Designing a minibinder against a VOC family protein

The target is a protein of the vicinal oxygen chelate (VOC) family from Actinomycetota, and the binder is a helical miniprotein of 79 residues.

Target sequence: MHDVRLQLTDVLETYYRGCGWTVERHDDGTVRAKDLGGVTWIGLPVVADDLANPGFADTLRVLGDERMPTGELCPFELLPDAKCADGLRALLVELHLAERGHVEVYAVAA

Starting binder: LKFFNMNEFYIEVKNLSKEEIIKKFDKKFAEYEKNVIKYLKELKKEGEDSSDYYQTASLFKQSLRAAVKYLKILLKRKQ

Modelled complex:
């Protein structure tokens, strides 16, 4: 597969659309979904190169703290490639994001 | 492939009390859970590639978890 990130992005989009939501792909690499109740869901595909990126920890912190206009934290969901799933989970523990209830790592990579 | 549809749920419950929302959720969630289990059993019987089975099962699992998170958000918004 030449474009694992695109594959993971497609999985997130298909999943969110299957939940009946309006979905947009954003320049920051996220897939964002909105329901009729105004809840914004942030999906982030994760590949091995992301874990090697020195700015990635800051990206996770920013997305993990993003709030809806109503003041609630946006559910933050990560879909890692199988190769980097354990590394991502370890990083989220290090950043104290794994313990937060709105942050979820999908079990399926790809 | 159908996941738990949060928009349909929202429409049904947006004007209901917390107690009524919880009752409706419990019923819809149980029905959805049952259908997911049935679908996955049938998929496995057909000898489908294990990759498709595991990916499908994982997405259904995430849909169930997302439904619970959505309920919590809706209940927090109610007084």
């Amino acid at each position: 597969m030449h474009d694992v990130r695109l594959q993971l992005t497609d999985v997130l989009e298909t999943y969110y659309r299957g939940c009946g939501w309006t979905v947009e792909r954003h320049d920051d690499g996220t897939v964002r979904a909105k329901d009729l109740g105004g809840v914004t869901w942030i999906g982030l595909p994760v590949v091995a190169d992301d874990l090697a990126n020195p700015g990635f920890a800051d990206t996770l912190r920013v997305l993990g703290d993003e709030r809806m206009p109503t003041g609630e934290l946006c559910p933050f969901e990560l879909l890692p490639d199988a190769k980097c799933a354990d590394g991502l989970r370890a990083l989220l523990v290090e950043l104290h994001l794994a313990e937060r209830g709105h942050v979820e790592v999908y079990a399926v990579a790809a | 492939l159908k996941f738990f549809n949060m928009n349909e749920f929202y429409i049904e419950v947006k004007n209901l009390s917390k107690e009524e929302i919880i009752k409706k959720f419990d019923k819809k969630f149980a029905e959805y859970e049952k259908n997911v289990i049935k679908y996955l059993k049938e998929l496995k019987k057909e000898g489908e590639d294990s990759s498709d089975y595991y990916q499908t099962a994982s997405l259904f699992k995430q849909s169930l978890r997302a439904a619970v998170k959505y309920l919590k958000i809706l209940l927090k918004r109610k007084q």

The site on the target combines aromatic side chains (Tyr15, Trp21, Trp41, Tyr106), acidic ones (Asp35, Glu72, Glu77, Glu104) and accessible loop backbone at Gly20, Leu36 and Gly37. The binder's first helix lies against those loops, while its third helix crosses the aromatic and acidic surface.

The structures are computed rather than measured, as is every change in binding, which reflects how a model judges each variant's interface. Every variant carries one edit to the best binder so far, called the parent.

Is changing tyrosine 70 to valine, in the third helix, harmful or helpful? Prediction: very harmful, apparently. In the parent, this tyrosine hydrogen-bonds to the target's Asp35 and rests against its Val39 and Trp41. The variant cannot be placed on the target with confidence. Valine lacks both the reach and the hydroxyl, and it suits helices less well, any of which may contribute.

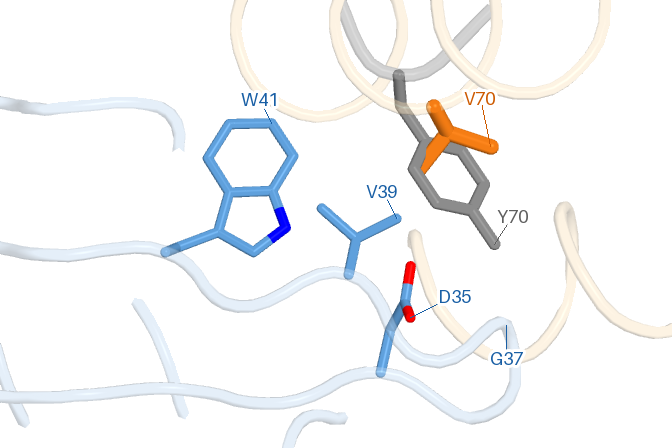
Tyrosine 70 to valine, overlaid on the parent's pose, with the old side chain gray, the new one orange, and target residues Asp35, Val39 and Trp41 blue. In every panel, a dashed line is a polar contact in that particular model; the text follows the consensus of the predictions, so the two can differ.

Does the phenylalanine 3 to tyrosine variant still hold onto the target as well as before? Prediction: no, it holds on far less well. The binder's Phe3 sits in a loop ahead of the first helix, touching the target's Tyr15 and Gly18. No dependable arrangement emerges for the variant, so we can only infer that the added hydroxyl finds too little room or no polar partner.

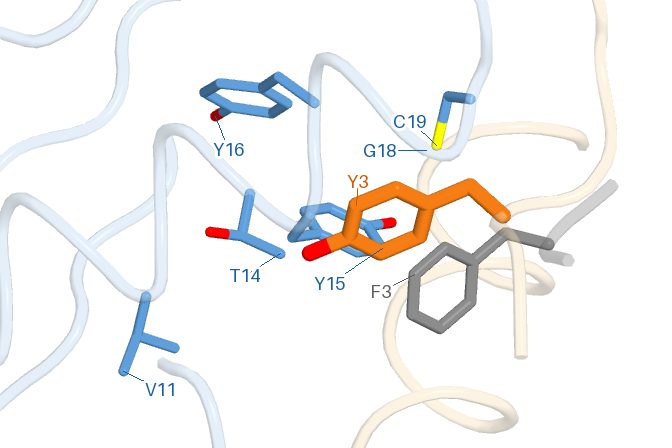
Phenylalanine 3 to tyrosine, overlaid on the parent's pose near the target's Thr14, Tyr15 and Gly18.

Does changing phenylalanine 3 to tryptophan undermine what the parent already does well? Prediction: yes, severely. Again the complex is too uncertain to read contacts from. Tryptophan, like tyrosine, is larger than phenylalanine and carries a polar group, which suggests that this spot on the target's helix resists extra bulk or polarity.

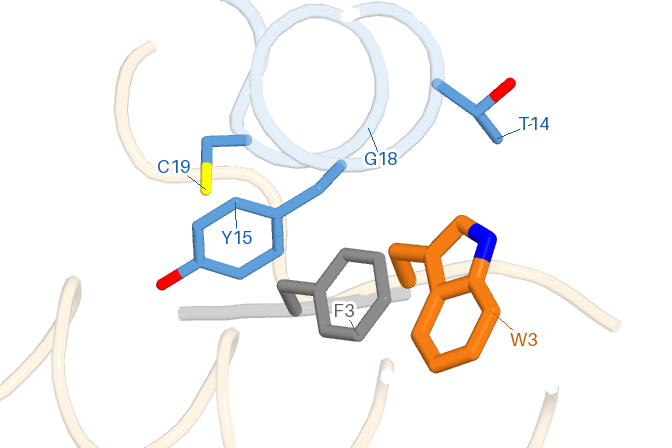
Phenylalanine 3 to tryptophan, beside the target's Tyr15, Gly18 and Cys19.

Following the edit of glutamine 62 to methionine, how does the binder compare with the parent? Prediction: it binds better. The third-helix glutamine lies against the target's Glu104 and Tyr106 and makes a backbone hydrogen bond to its Tyr15. Methionine instead settles against both tyrosines, and its flexible, nonpolar chain plausibly suits their rings better.

Elsewhere, the binder's Ser63 loses a backbone hydrogen bond to target Tyr15, but its Ser58 gains a bond to the backbone of target Ala109. Binder Arg65 and Ala66 also meet target Tyr106 and Tyr15, respectively. This variant becomes the parent.

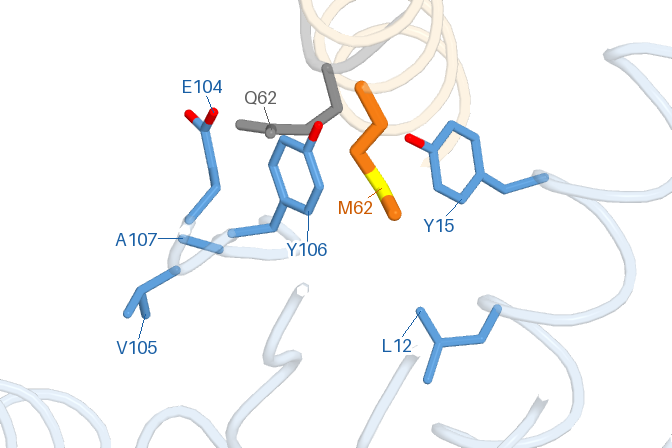
Glutamine 62 to methionine, with the target's Tyr15, Glu104 and Tyr106.

Is changing tyrosine 54 to asparagine harmful or helpful? Prediction: neither, apparently. Early in the third helix, either side chain touches Ala109, near the end of the target's chain. Asparagine adds a hydrogen bond to the backbone of target Ala110, but such a peripheral bond may be worth little more than one to water. The parent keeps its tyrosine.

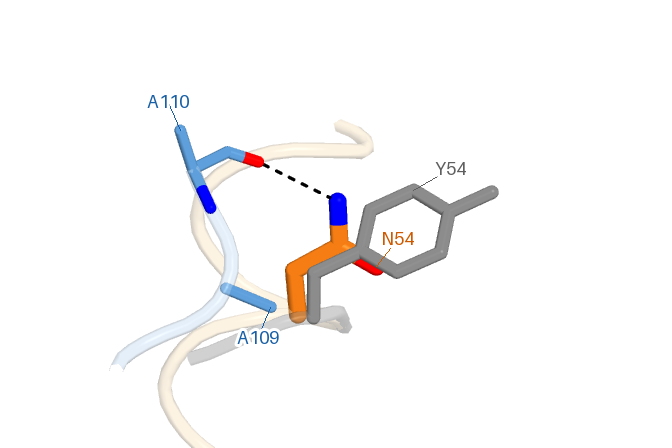
Tyrosine 54 to asparagine, next to the target's Ala109 and Ala110.

Does the tyrosine 54 to isoleucine variant hold on as well as the parent? Prediction: yes, about as well. Isoleucine preserves the contact with target Ala109. Since aromatic, polar and branched side chains all fare alike, this position probably contributes little that is specific. The edit is not carried forward.

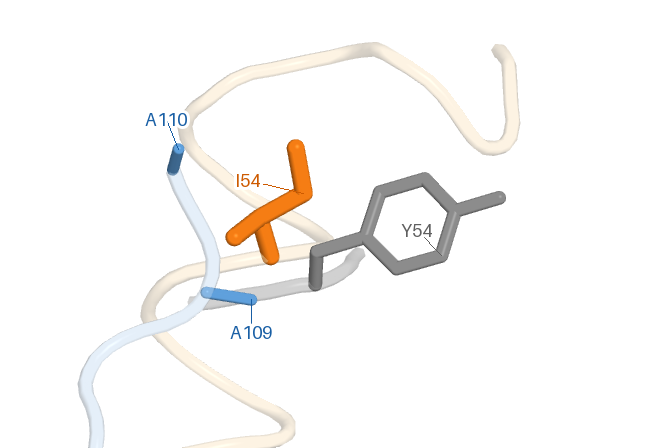
Tyrosine 54 to isoleucine, next to the target's Ala109 and Ala110.

Does changing methionine 6 to tryptophan, in the first helix, undermine the parent's binding? Prediction: yes, badly. Both residues lie against the target's Cys19 and Trp21 and make a backbone-to-backbone hydrogen bond with that cysteine. The binder's Leu59 even gains contact with target Val11. The contacts do not explain this loss.

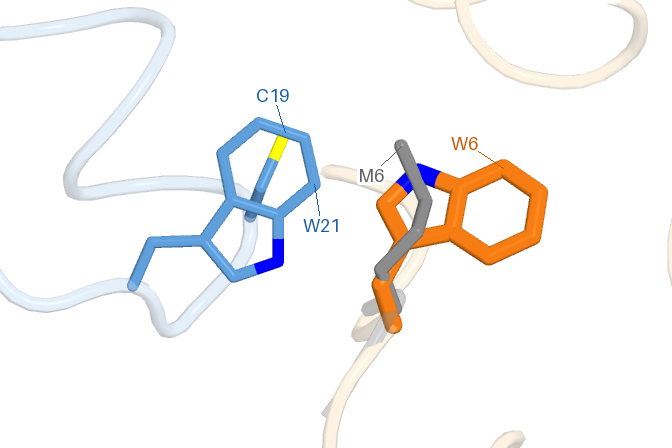
Methionine 6 to tryptophan, with the target's Cys19 and Trp21.

After the edit of serine 63 to asparagine, how does binding compare with the parent's? Prediction: it is far better. This third-helix serine only grazes the target's Tyr15, and asparagine extends that light touch to its Gly18 and Cys19. Meanwhile, binder Leu59 gains contact with target Thr14, and binder Tyr70 with target Trp21, although binder Phe3 leaves target Tyr15 and binder Ala66 leaves target Trp41.

The slightly larger side chain may reseat the helix, but its own contacts hardly account for so large a gain. This variant, carrying both Met62 and Asn63, becomes the parent.

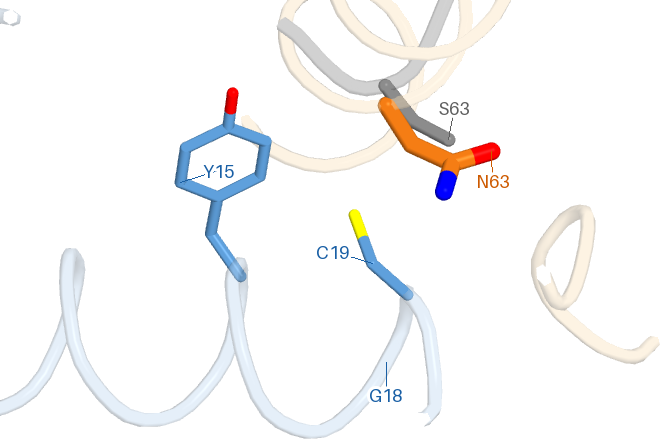
Serine 63 to asparagine, facing the target's Tyr15, Gly18 and Cys19.

In this new parent, is changing methionine 62 to glutamine harmful or helpful? Prediction: very harmful, apparently. Methionine nestles against the target's Tyr15 and Tyr106, whereas restoring glutamine leaves the binder without a reliable placement. The binder's Asn63 therefore seems insufficient alone, and nonpolar contact with those rings probably still matters.

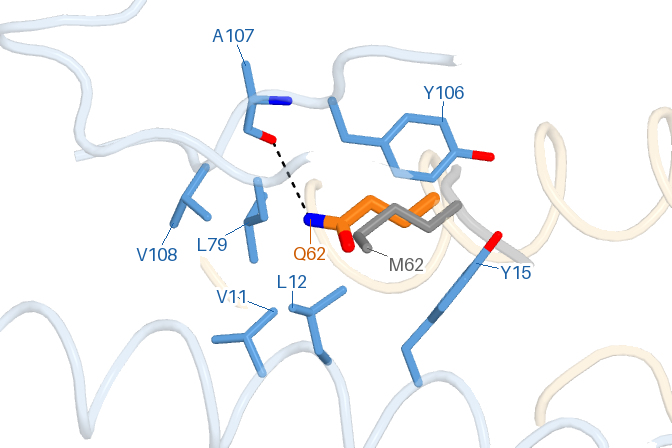
Methionine 62 to glutamine, near the target's Leu12, Tyr15 and Tyr106.

Does the alanine 66 to arginine variant keep the parent's hold on the target? Prediction: no, it holds on much less well. Midway along the third helix, alanine touches the target's Tyr15. Arginine reaches instead to the target's Tyr16 and Trp41, forms a salt bridge with its Glu77 and hydrogen-bonds to its Tyr106.

Yet binder Met6 and Ser58 lose their hydrogen bonds to the target's backbone, and binder Leu59 leaves target Thr14. Making room for a long side chain may shift the whole binder, at a cost the new contacts cannot repay.

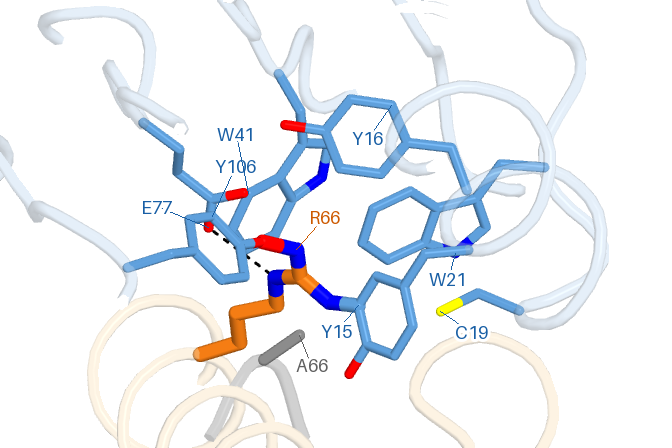
Alanine 66 to arginine, among the target's Tyr15, Tyr16, Trp41, Glu77 and Tyr106.

Does changing alanine 66 to aspartate undermine what the parent does well? Prediction: yes, greatly. A methyl group beside target Tyr15 gives way to a negative charge, and no trustworthy complex results. Aspartate is costly to strip of water and would sit near an already acidic surface. Together with arginine, it suggests that this position needs something small and uncharged.

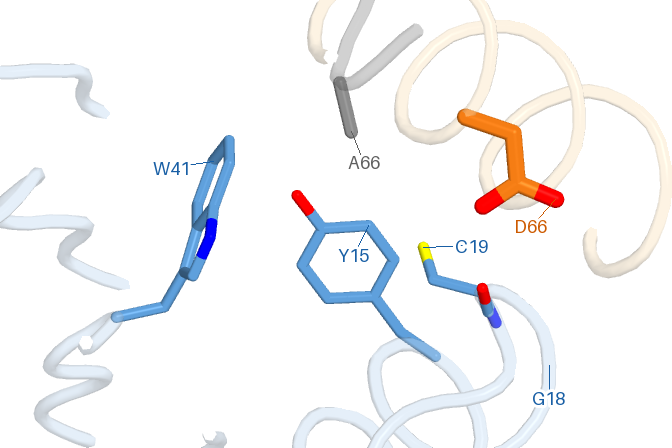
Alanine 66 to aspartate, overlaid on the parent's pose near the target's Tyr15, Cys19 and Trp41.

Following the edit of arginine 65 to lysine, how does the binder compare with the parent? Prediction: it binds far worse. From the third helix, either residue forms a salt bridge with target Glu104, but only arginine also lies against that glutamate and target Tyr106. Among other shifts, binder Lys69 loses its salt bridge to target Glu77. Charge alone seems insufficient here, and arginine's broad, flat end may supply the needed fit.

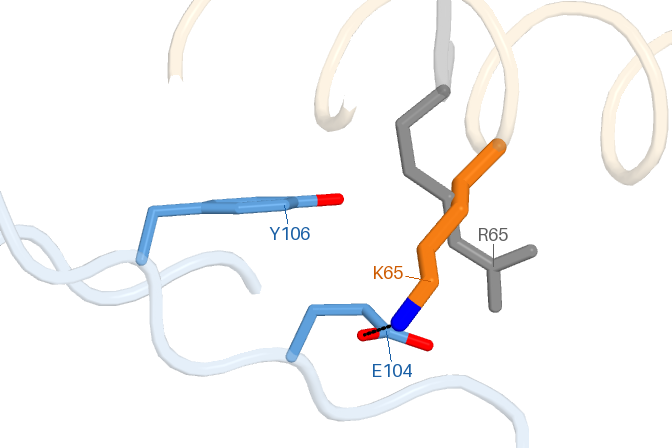
Arginine 65 to lysine, with the target's Glu104 and Tyr106.

Is changing lysine 69 to tyrosine, a turn farther along, harmful or helpful? Prediction: harmful, apparently. Lysine runs along the target's Trp41 and pairs with its Glu77 and Glu104. Tyrosine instead meets the target's Pro75, Gly101 and His102 and hydrogen-bonds to the backbone of its Leu73. Binder Met6 and Ser58 also lose their bonds to the target's backbone. The new contacts probably cannot replace a well-placed positive charge.

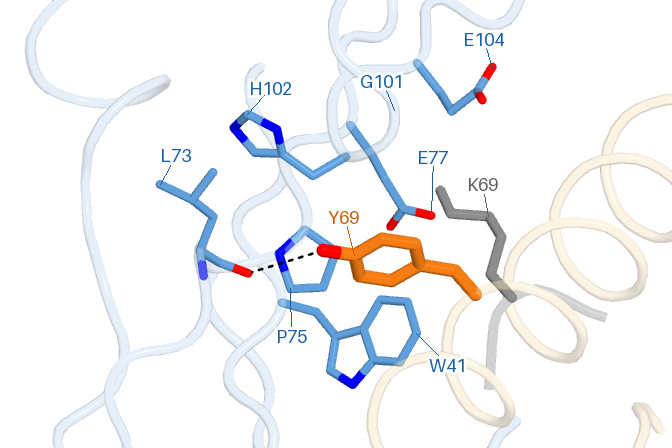
Lysine 69 to tyrosine, among the target's Trp41, Leu73, Pro75, Glu77 and Glu104.

Does the asparagine 7 to valine variant still hold on as well as before? Prediction: no, its hold is far weaker. This first-helix asparagine hydrogen-bonds to the backbone of the target's Gly20 and Leu36. Valine touches both, along with the target's Trp21 and Asp35, but its side chain cannot form hydrogen bonds. It likely covers polar backbone groups without satisfying them.

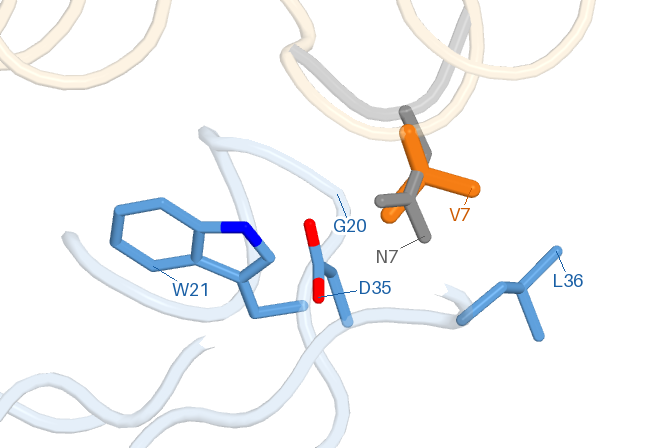
Asparagine 7 to valine, with the target's Gly20, Trp21, Asp35 and Leu36.

Does changing glutamine 55 to isoleucine undermine the parent's binding? Prediction: yes, by a wide margin. Early in the third helix, glutamine only brushes the target's Val11 and Ala109, whereas isoleucine presses against its Val108. Binder Ser58 switches its hydrogen bond from the backbone of target Ala109 to that of Ala107, and binder Leu59 loses the target's Thr14 and Tyr15. The new nonpolar contact may pull neighboring residues out of register.

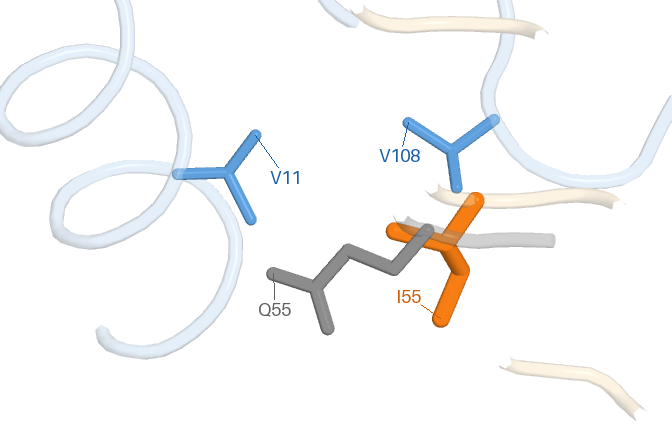
Glutamine 55 to isoleucine, near the target's Val11 and Val108.

After the edit of phenylalanine 3 to methionine, how does the binder compare with the parent? Prediction: it binds comparably. Both side chains rest on target Gly18. Unlike tyrosine and tryptophan, tried in the starting binder, methionine adds neither bulk nor a hydrogen-bond donor, which may be why it is tolerated. The parent keeps phenylalanine.

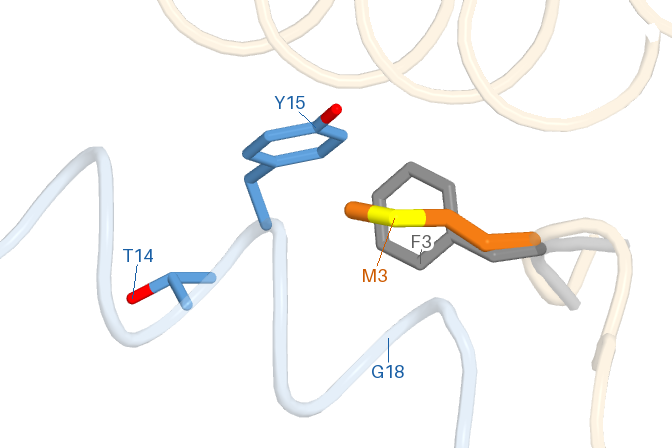
Phenylalanine 3 to methionine, beside the target's Thr14, Tyr15 and Gly18.

Is changing asparagine 7 to serine harmful or helpful? Prediction: very harmful, apparently. Serine retains the hydrogen bond to the backbone of target Gly20 but loses both the bond and the contact with target Leu36, and contacts along the binder's third helix rearrange. Read alongside valine, this suggests that the position needs both polarity and enough reach to bridge the target's loops.

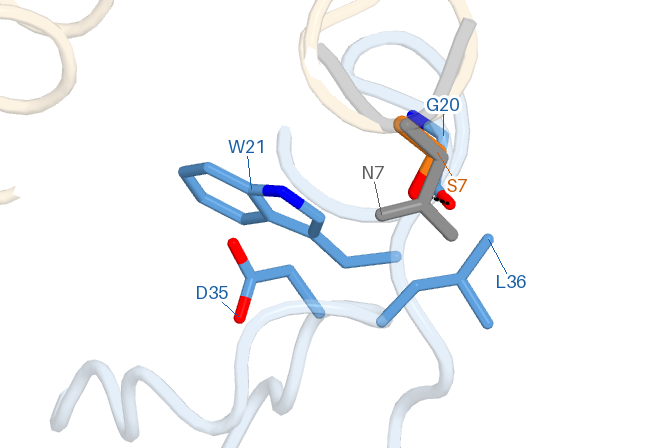
Asparagine 7 to serine, with the target's Gly20, Trp21, Asp35 and Leu36.

Does the lysine 69 to phenylalanine variant hold onto the target as well as the parent? Prediction: no, far less well. Phenylalanine cannot reproduce lysine's salt bridges to the target's Glu77 and Glu104, and the binder's placement becomes uncertain. Both aromatic replacements remove the charge, and phenylalanine also lacks the hydroxyl that may have softened the loss for tyrosine.

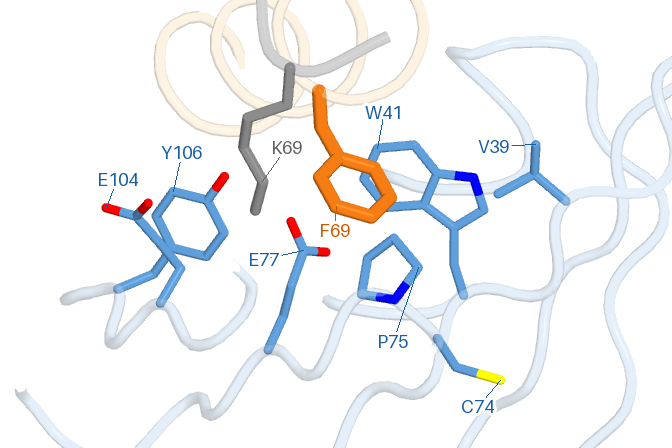
Lysine 69 to phenylalanine, overlaid on the parent's pose near the target's Trp41, Glu77 and Glu104.

The best design overall carries two edits, glutamine 62 to methionine and serine 63 to asparagine. It is predicted to bind far better than the starting binder, and its interface is modelled with confidence.

Final binder: LKFFNMNEFYIEVKNLSKEEIIKKFDKKFAEYEKNVIKYLKELKKEGEDSSDYYQTASLFKMNLRAAVKYLKILLKRKQ

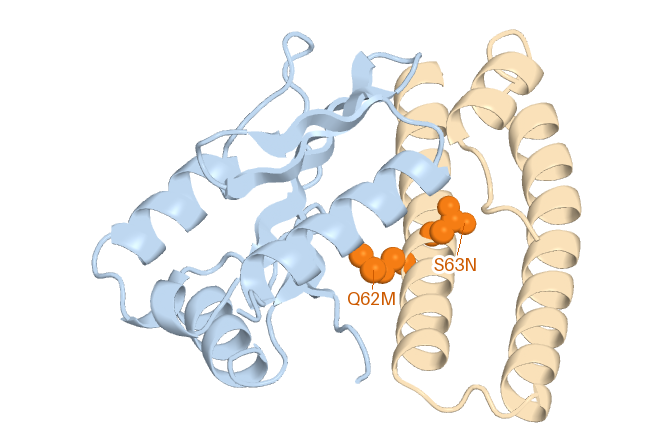
The final complex, with the target pale blue, the binder pale orange, and the binder's edited Met62 and Asn63 side chains as orange spheres.

What, then, does this target want from a binder? Along the binder's third helix, the predictions favor nonpolar Met62 against the target's Tyr15 and Tyr106, with Asn63 beside it and small, uncharged Ala66 a turn away. Facing the target's acids, they favor the binder's Arg65, Lys69 and Tyr70, each combining a salt bridge or hydrogen bond with contact against an aromatic ring. On the first helix, they favor Asn7, whose amide bridges the target's loops, and methionine over tryptophan at position 6. Binder position 3 accepts phenylalanine or methionine, and position 54 tolerates varied chemistry.

The predictions argue against larger rings at binder position 3, charge at 66, aromatics at 69, isoleucine at 55, and shorter side chains at 7, 65 and 70. They also caution against judging an edit by its new contacts alone, since a local gain can come with losses across the rest of the interface.